A nanobody against 5-hydroxyisourate hydrolase

A lysine stands on a strand of 5-hydroxyisourate hydrolase from Hyphomicrobiales, with acidic residues nearby on a strand and a helix. This patch is the nanobody's target site. All structures and effects here come from computer prediction, and none has been confirmed by experiment.

Target sequence: MAGLSTHVLDTSNGLPAPGLKIELWSGDGKNLLNEAVTNQDGRTDVPLLSADDASDGFYEIKFFAGDYLTGRGEEDAFYDVISIRFRFDTGRPHHHIPLLLSPFGYSTYRGS

Starting nanobody: EVQLVESGGGLVQAGGSLRLSCVASGITIRNRTLAWYRQPPGNERDWVATILRKQTAYADSVKGRFTVSRDNAKNTLYLQMNSLEPEDTATYYCWDLSSRIWGQGTLVTVSS

Here is the predicted structure of the unmutated complex.
Amino acid sequence: MAGLSTHVLDTSNGLPAPGLKIELWSGDGKNLLNEAVTNQDGRTDVPLLSADDASDGFYEIKFFAGDYLTGRGEEDAFYDVISIRFRFDTGRPHHHIPLLLSPFGYSTYRGS
Amino acid sequence: EVQLVESGGGLVQAGGSLRLSCVASGITIRNRTLAWYRQPPGNERDWVATILRKQTAYADSVKGRFTVSRDNAKNTLYLQMNSLEPEDTATYYCWDLSSRIWGQGTLVTVSS
């Protein structure tokens, strides 16, 4: 499915991060547009934002990394919520914004 | 104080079914993100299923066999487990994402 997708990789073990909660918000932070949880592949079963619902402008993805890390056994997770604000351009066929997560670091980028 | 109390575990033959219950107190489970995890003997805790406001997600190993649901009137989360296999043998835990509280666990043993 087209639109906005993500992929969460747990770089501490080199595997996908299952069971990680994600929220998608409007760019002004006022409207919760969608919520999901990563599946066993570290992806969502449906796009975070469908192509039909997308508009030009800013969105914010919130990754609930602290809950994920705590859920897998970390008692004092360093991260809580990782927020990524980005511009969506409906002229592109797709936006893919993955998270590479470890206990004390993360990376994100615009993929393909 | 927040408490989650799992029950319904036991010994079952392969191919059989069980329904686990997680009774919550100190929180109202309506619209909360809750999950089931399991810990096989001698192994780490594995994610099983998550229930959100409007959706559910499952680990690949249990898709089609397990169903998570909630009864808001009873403040209870359920895990219906069908077509059980010996590999499903584990202690099953209920998890509340917001409070980061686990239940005590309920043991499921699947004999061949």
């Amino acid at each position: 499915m087209a639109g906005l997708s993500t992929h969460v990789l747990d770089t501490s073990n080199g595997l996908p991060a299952p069971g990680l909660k994600i929220e998608l918000w409007s760019g002004d932070g006022k409207n919760l547009l969608n919520e999901a949880v990563t599946n066993q592949d570290g992806r969502t079963d449906v796009p975070l934002l469908s192509a039909d619902d997308a508009s030009d402008g800013f969105y914010e993805i919130k990754f609930f990394a602290g809950d994920y890390l705590t859920g897998r056994g970390e008692e004092d997770a360093f991260y809580d919520v990782i927020s990524i604000r980005f511009r969506f351009d409906t002229g592109r066929p797709h936006h893919h914004i993955p998270l590479l997560l470890s206990p004390f670091g993360y990376s994100t980028y615009r993929g393909s | 104080e927040v408490q989650l109390v799992e029950s319904g575990g036991g010994l079952v033959q392969a191919g059989g079914s069980l329904r686990l219950s997680c009774v919550a107190s100190g929180i109202t489970i309506r619209n909360r993100t809750l999950a089931w995890y399991r810990q096989p003997p001698g192994n780490e805790r594995d994610w099983v299923a998550t229930i959100l406001r409007k959706q559910t997600a499952y680990a690949d190993s249990v898709k089609g066999r397990f169903t998570v649901s909630r009864d808001n009137a009873k403040n209870t989360l359920y895990l219906q487990m069908n077509s059980l296999e010996p590999e499903d043998t584990a202690t099953y835990y209920c998890w509340d994402l917001s409070s980061r509280i686990w239940g005590q666990g309920t043991l499921v043993t699947v004999s061949s």

Numbering runs sequentially along each chain, not by an antibody scheme. Mutations are always in the nanobody, and each variant is compared with its parent, the best design so far.

1. Q: CDR2's Leu52 packs against target Lys21, Glu35, Ala36 and Val37. What does p.Leu52Phe do? A: It is predicted to bind far worse. No reliable pose emerges, perhaps because a rigid ring cannot fit where leucine lies against the strands.

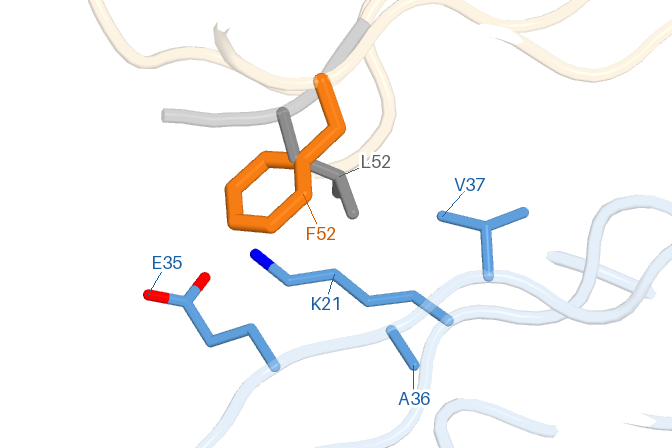
p.Leu52Phe by target Lys21, Glu35, Ala36 and Val37, with the old side chain gray, the new orange and the target's residues blue. Only one of the repeated predictions is pictured each time, with dashes for its possible hydrogen bonds; the text follows the consensus of the predictions, so the two can differ.

2. Q: CDR1's Thr33 touches and hydrogen-bonds to target Lys21. How does p.Thr33Trp fare? A: Computed binding goes down sharply, leaving no trustworthy pose. The indole probably crowds the lysine and sacrifices the hydroxyl's bond.

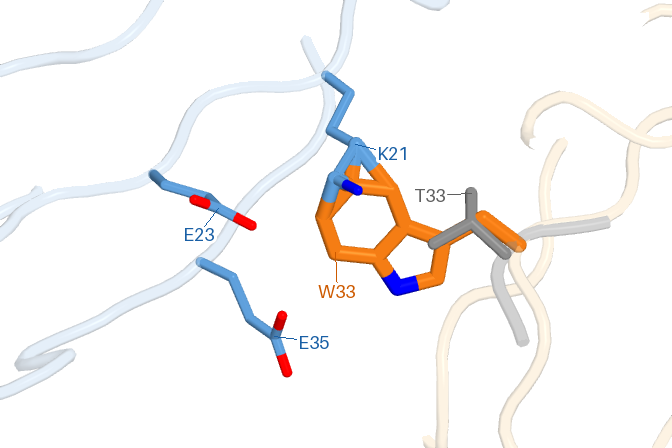
p.Thr33Trp by target Lys21, Glu23 and Glu35.

3. Q: Thr33 meets target Lys21, while CDR2's Arg53 forms a salt bridge and backbone hydrogen bond with target Glu35. What follows from p.Thr33Arg + p.Arg53Asp? A: This is expected to be a much weaker binder, with an uncertain pose. Both mutations could bring like charges together, but their effects cannot be separated.

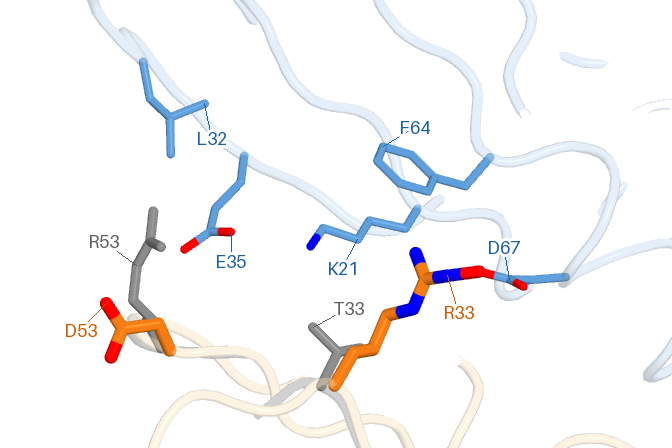
p.Thr33Arg + p.Arg53Asp by target Lys21, Glu35 and Asp67.

4. Q: What if p.Thr33Glu replaces the hydrogen-bond partner of target Lys21 with an acid? A: It is predicted to weaken binding. Glu33 makes a salt bridge with the lysine but sits near target Glu35, against which nanobody Arg53 stops packing. Repulsion and extra length may outweigh the bridge and new contacts elsewhere.

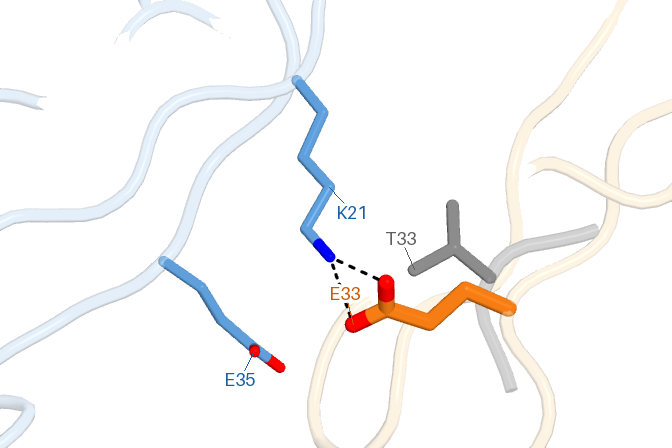
p.Thr33Glu by target Lys21 and Glu35.

5. Q: CDR2's Thr50 rests on target Val37. What comes of p.Thr50Leu? A: It is expected to reduce affinity greatly, and no convincing complex forms. Leucine suits valine chemically, so lack of room is a plausible cause.

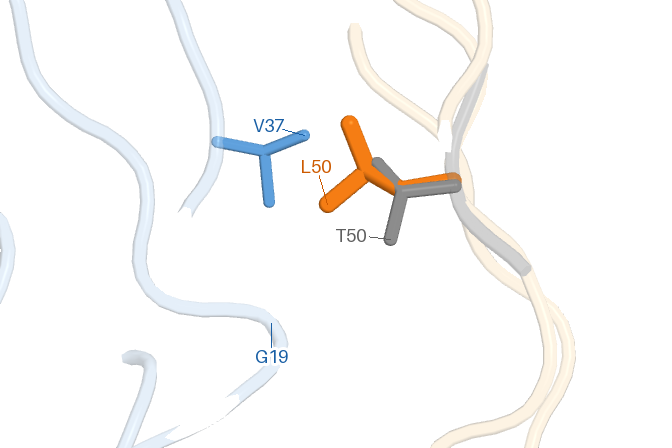
p.Thr50Leu by target Gly19 and Val37.

6. Q: In CDR2, Gln55 hydrogen-bonds to the backbone of target Glu35, and Ala57 grazes target Val37. How does p.Gln55Lys + p.Ala57Thr compare? A: It is predicted to bind worse. Lys55 keeps the bond and adds one to target Asn34, Thr57 touches target Asn39, and nanobody Arg53 loses its packing on target Glu35. These contacts do not clearly explain the decline.

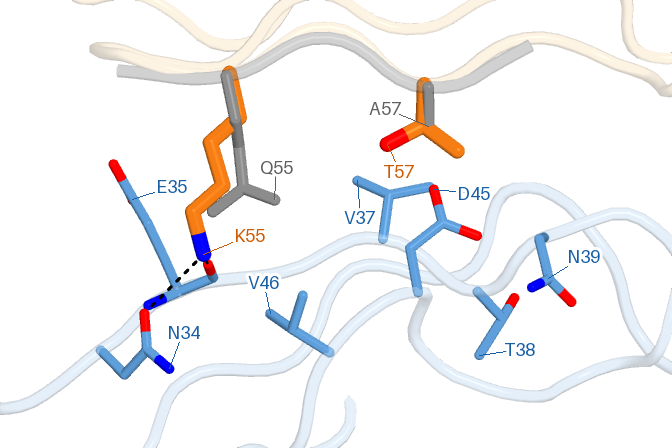
p.Gln55Lys + p.Ala57Thr by target Asn34, Glu35, Val37 and Asn39.

7. Q: Arg53 pairs with target Glu35. What is the effect of p.Arg53Phe? A: Computed binding goes down. Phe53 finds no lasting contact, and a new backbone hydrogen bond between nanobody Asp60 and target Gln40 apparently cannot replace the charge pair.

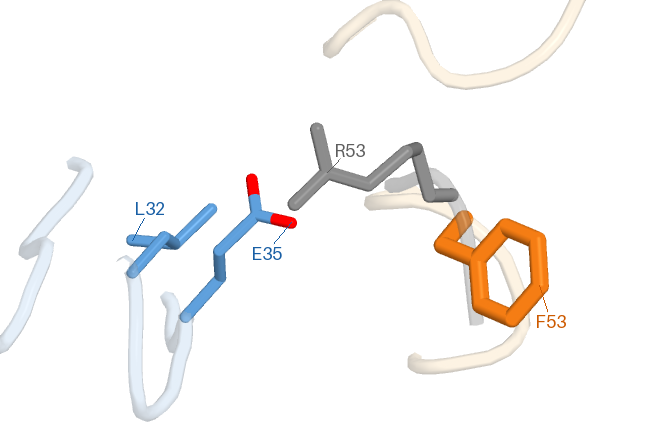
p.Arg53Phe by target Leu32 and Glu35.

8. Q: Gln55 bonds to the target backbone at Glu35. What happens with p.Gln55Phe? A: The variant is expected to be a far weaker binder and has no dependable pose. Phenylalanine cannot make that bond, and its bulk may fit poorly beside the strand.

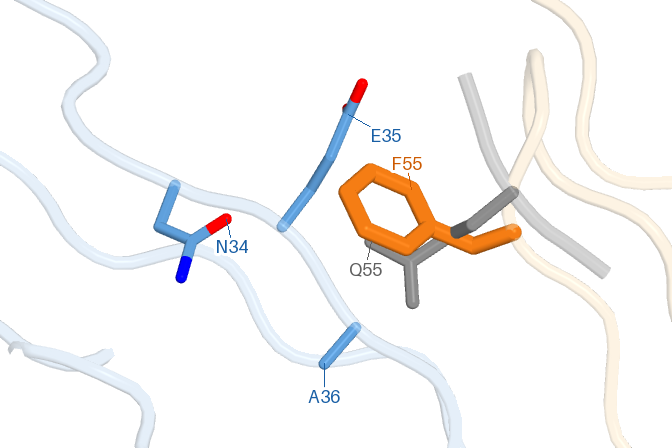
p.Gln55Phe by target Asn34, Glu35 and Ala36.

9. Q: CDR3's Leu97 lies against target Lys21 and Asp67. What does p.Leu97Tyr change? A: It is predicted to strengthen binding and becomes the parent. Tyr97 retains both contacts and hydrogen-bonds to the backbone of target Gly19, although nanobody Leu52 leaves target Lys21. The ring likely preserves packing while its hydroxyl adds an anchor.

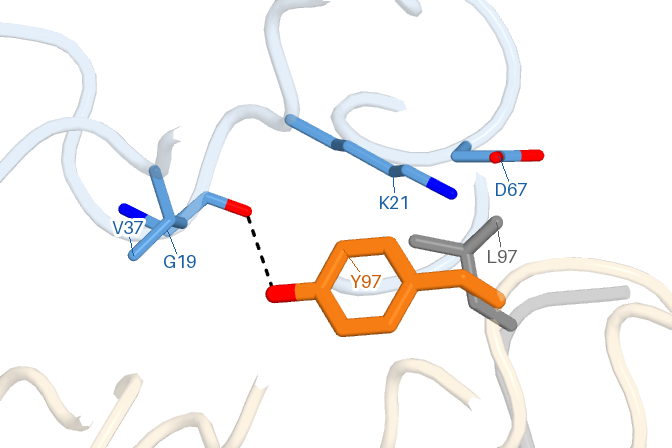
p.Leu97Tyr by target Gly19, Lys21, Val37 and Asp67.

10. Q: With Tyr97 in place, how does p.Thr33Glu, again replacing a partner of target Lys21, fare? A: It is predicted to bind far worse, now without a credible pose. Tyrosine may leave a longer side chain even less room around the lysine.

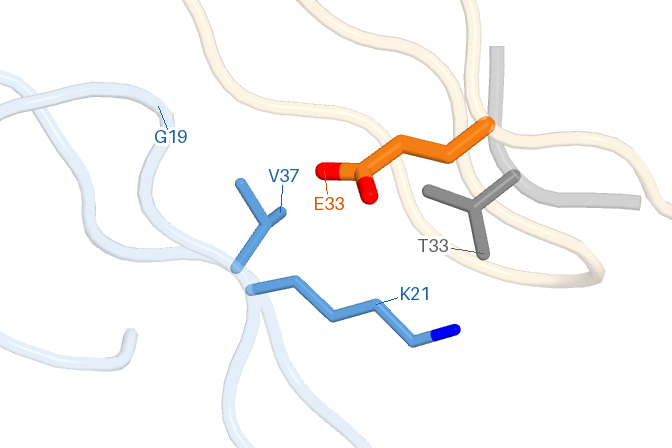
p.Thr33Glu by target Gly19, Lys21 and Val37.

11. Q: Ala57 only brushes target Val37 and Asp45. What results from p.Ala57Val? A: It is expected to enhance affinity and is carried forward. Val57 packs against target Val37 and Asn39, probably filling a small gap with nonpolar surface. Nanobody Gln55 loses its backbone bond to target Glu35, so that bond seems dispensable.

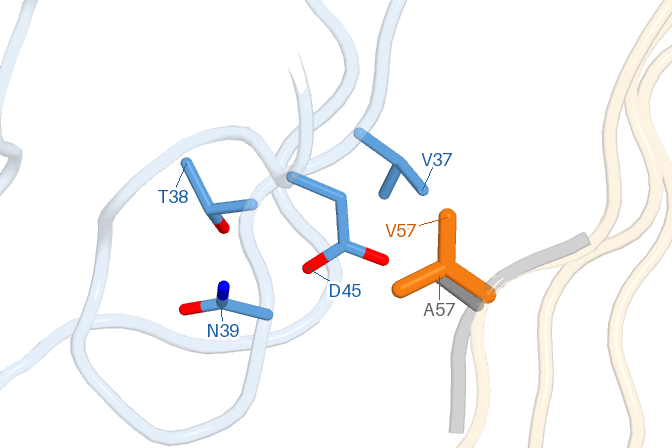
p.Ala57Val by target Val37, Thr38, Asn39 and Asp45.

12. Q: Gln55 now skims target Glu35, Ala36 and Val46, while Val57 covers target Val37 and Asn39. What about p.Gln55Tyr + p.Val57Asn? A: Computed binding goes down steeply, and the pose is unresolved. Another ring at 55, a polar group at 57, or both could be responsible.

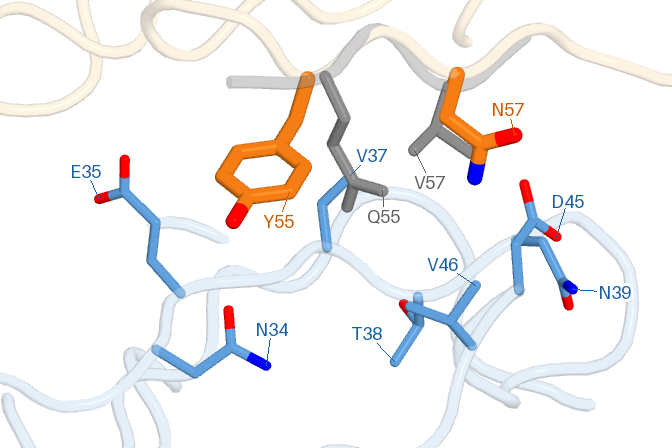
p.Gln55Tyr + p.Val57Asn, laid onto the parent's pose, by target Glu35, Val37, Asn39 and Val46.

13. Q: CDR2's Lys54 has no persistent target contact. What does p.Lys54Glu do? A: Predicted binding is essentially unchanged, and the parent stays. Glu54 makes no steady contact either, which probably explains why reversing the charge matters little.

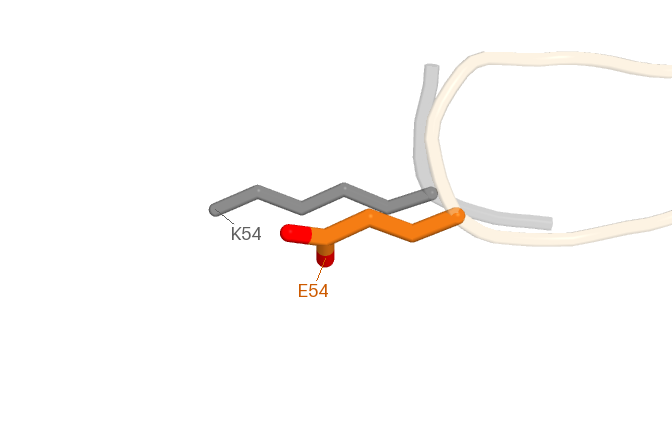
p.Lys54Glu, with no target residue close enough to draw.

14. Q: Leu52 contacts target Glu35, Ala36 and Val37, and Val57 contacts target Val37 and Asn39. How does p.Leu52Phe + p.Val57Gly perform? A: It is predicted to weaken binding severely, with no settled pose. Phe52 alone had a similar effect earlier, so glycine's share is unknown.

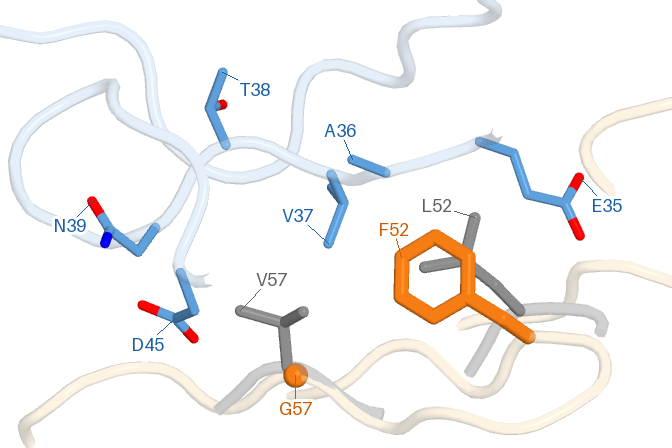
p.Leu52Phe + p.Val57Gly by target Glu35, Ala36, Val37 and Asn39.

15. Q: CDR3's Arg100 packs on target Gly66, Asp67 and Thr70 and forms salt bridges with target Asp67 and Asp80. What follows from p.Arg100Asn? A: It is expected to be a much weaker binder, and its placement is uncertain. Short, neutral asparagine presumably lacks the reach and charge this acidic patch calls for.

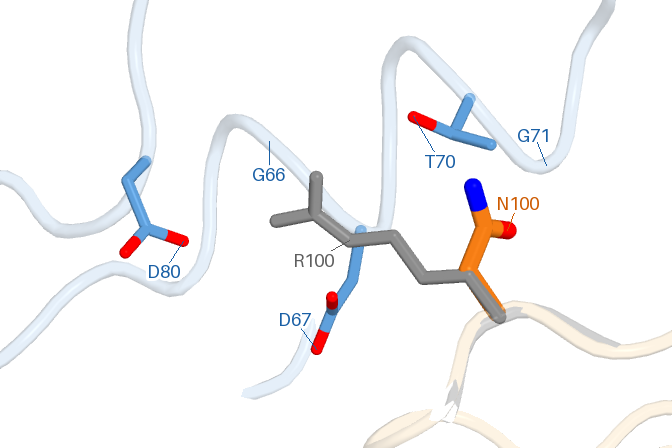
p.Arg100Asn, laid onto the parent's pose, by target Gly66, Asp67, Thr70 and Asp80.

16. Q: Neither CDR1's Asn31 nor CDR3's Ser98 steadily touches the target. What comes of p.Asn31Ile + p.Ser98Gly? A: The variant is predicted to bind better and becomes the parent. Gly98 makes a backbone hydrogen bond with target Asp67, Ile31 has no steady contact, and nanobody Leu52 stops packing on target Glu35. Glycine's flexibility may let the loop settle, but neither mutation is tested alone.

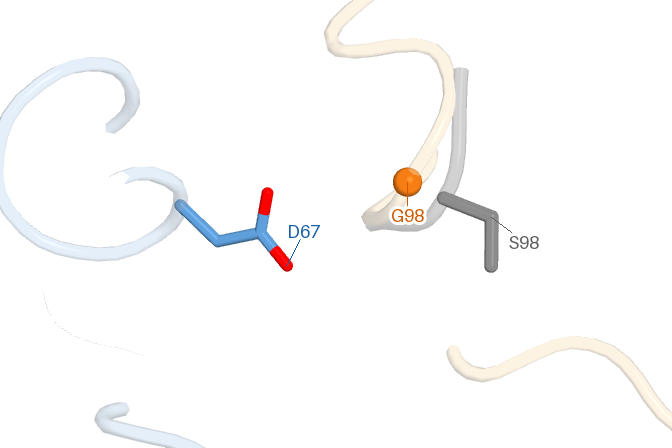
p.Ser98Gly by target Asp67.

17. Q: Tyr97 bonds to the backbone of target Gly19 and packs on target Lys21 and Asp67. What is the effect of p.Tyr97Arg? A: It is expected to reduce affinity greatly. Arg97 touches target Lys21 and Phe64, placing like charges together, and the Gly19 bond is gone. Nanobody Leu52 regains contacts, but Thr33 and Trp95 lose packing, suggesting that repulsion shifts the interface.

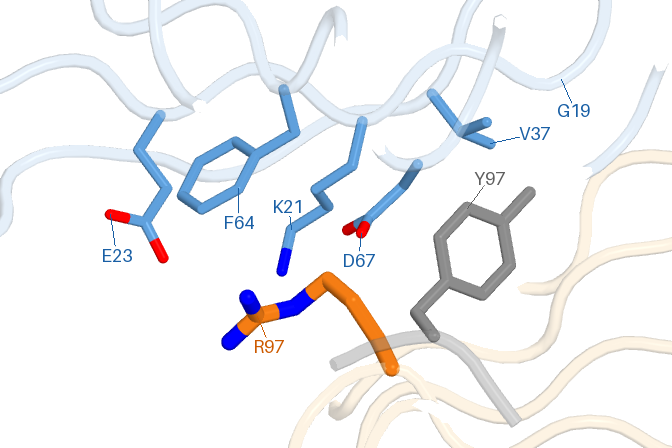
p.Tyr97Arg by target Gly19, Lys21, Phe64 and Asp67.

18. Q: What if p.Tyr97Phe removes the hydroxyl that reaches target Gly19? A: Computed binding goes down. Phe97 still packs on target Lys21 and Asp67, but the Gly19 bond disappears, as does nanobody Gly98's bond to target Asp67. The hydroxyl may therefore help position the whole loop.

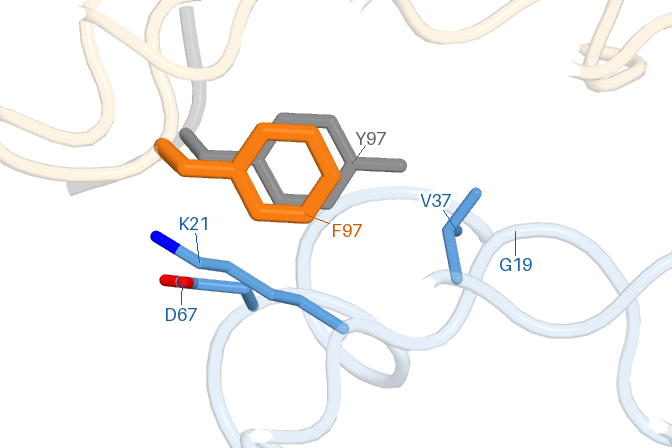
p.Tyr97Phe by target Gly19, Lys21, Val37 and Asp67.

The best design overall is variant 16, carrying p.Asn31Ile + p.Ala57Val + p.Leu97Tyr + p.Ser98Gly. It has a confidently modelled interface and is predicted to bind far better than the starting nanobody.

Final sequence: EVQLVESGGGLVQAGGSLRLSCVASGITIRIRTLAWYRQPPGNERDWVATILRKQTVYADSVKGRFTVSRDNAKNTLYLQMNSLEPEDTATYYCWDYGSRIWGQGTLVTVSS

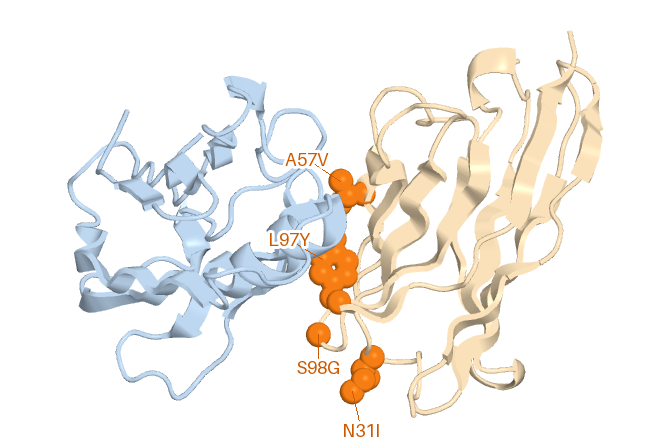
The final complex, with the target pale blue, the nanobody pale orange and side chains that differ from the start as orange spheres.

Around target Lys21, the predictions favor uncharged partners: a small threonine at nanobody position 33 and a tyrosine at 97, whose hydroxyl reaches the backbone of target Gly19. Over target Val37, they favor closely fitting, nonaromatic side chains in nanobody Thr50, Leu52 and Val57. Positive charge suits the acidic patches, with nanobody Arg100 facing target Asp67 and Asp80, and nanobody Arg53 preferred over phenylalanine near target Glu35. Nanobody Gly98 is favored together with Ile31. Nanobody Tyr37, Trp47, Asp60, Trp95 and Trp102 also contact the target but remain untested.

The predictions argue against extra bulk at nanobody positions 33, 50 and 52, rings at 55, charged replacements beside target Lys21, and giving up either interface arginine.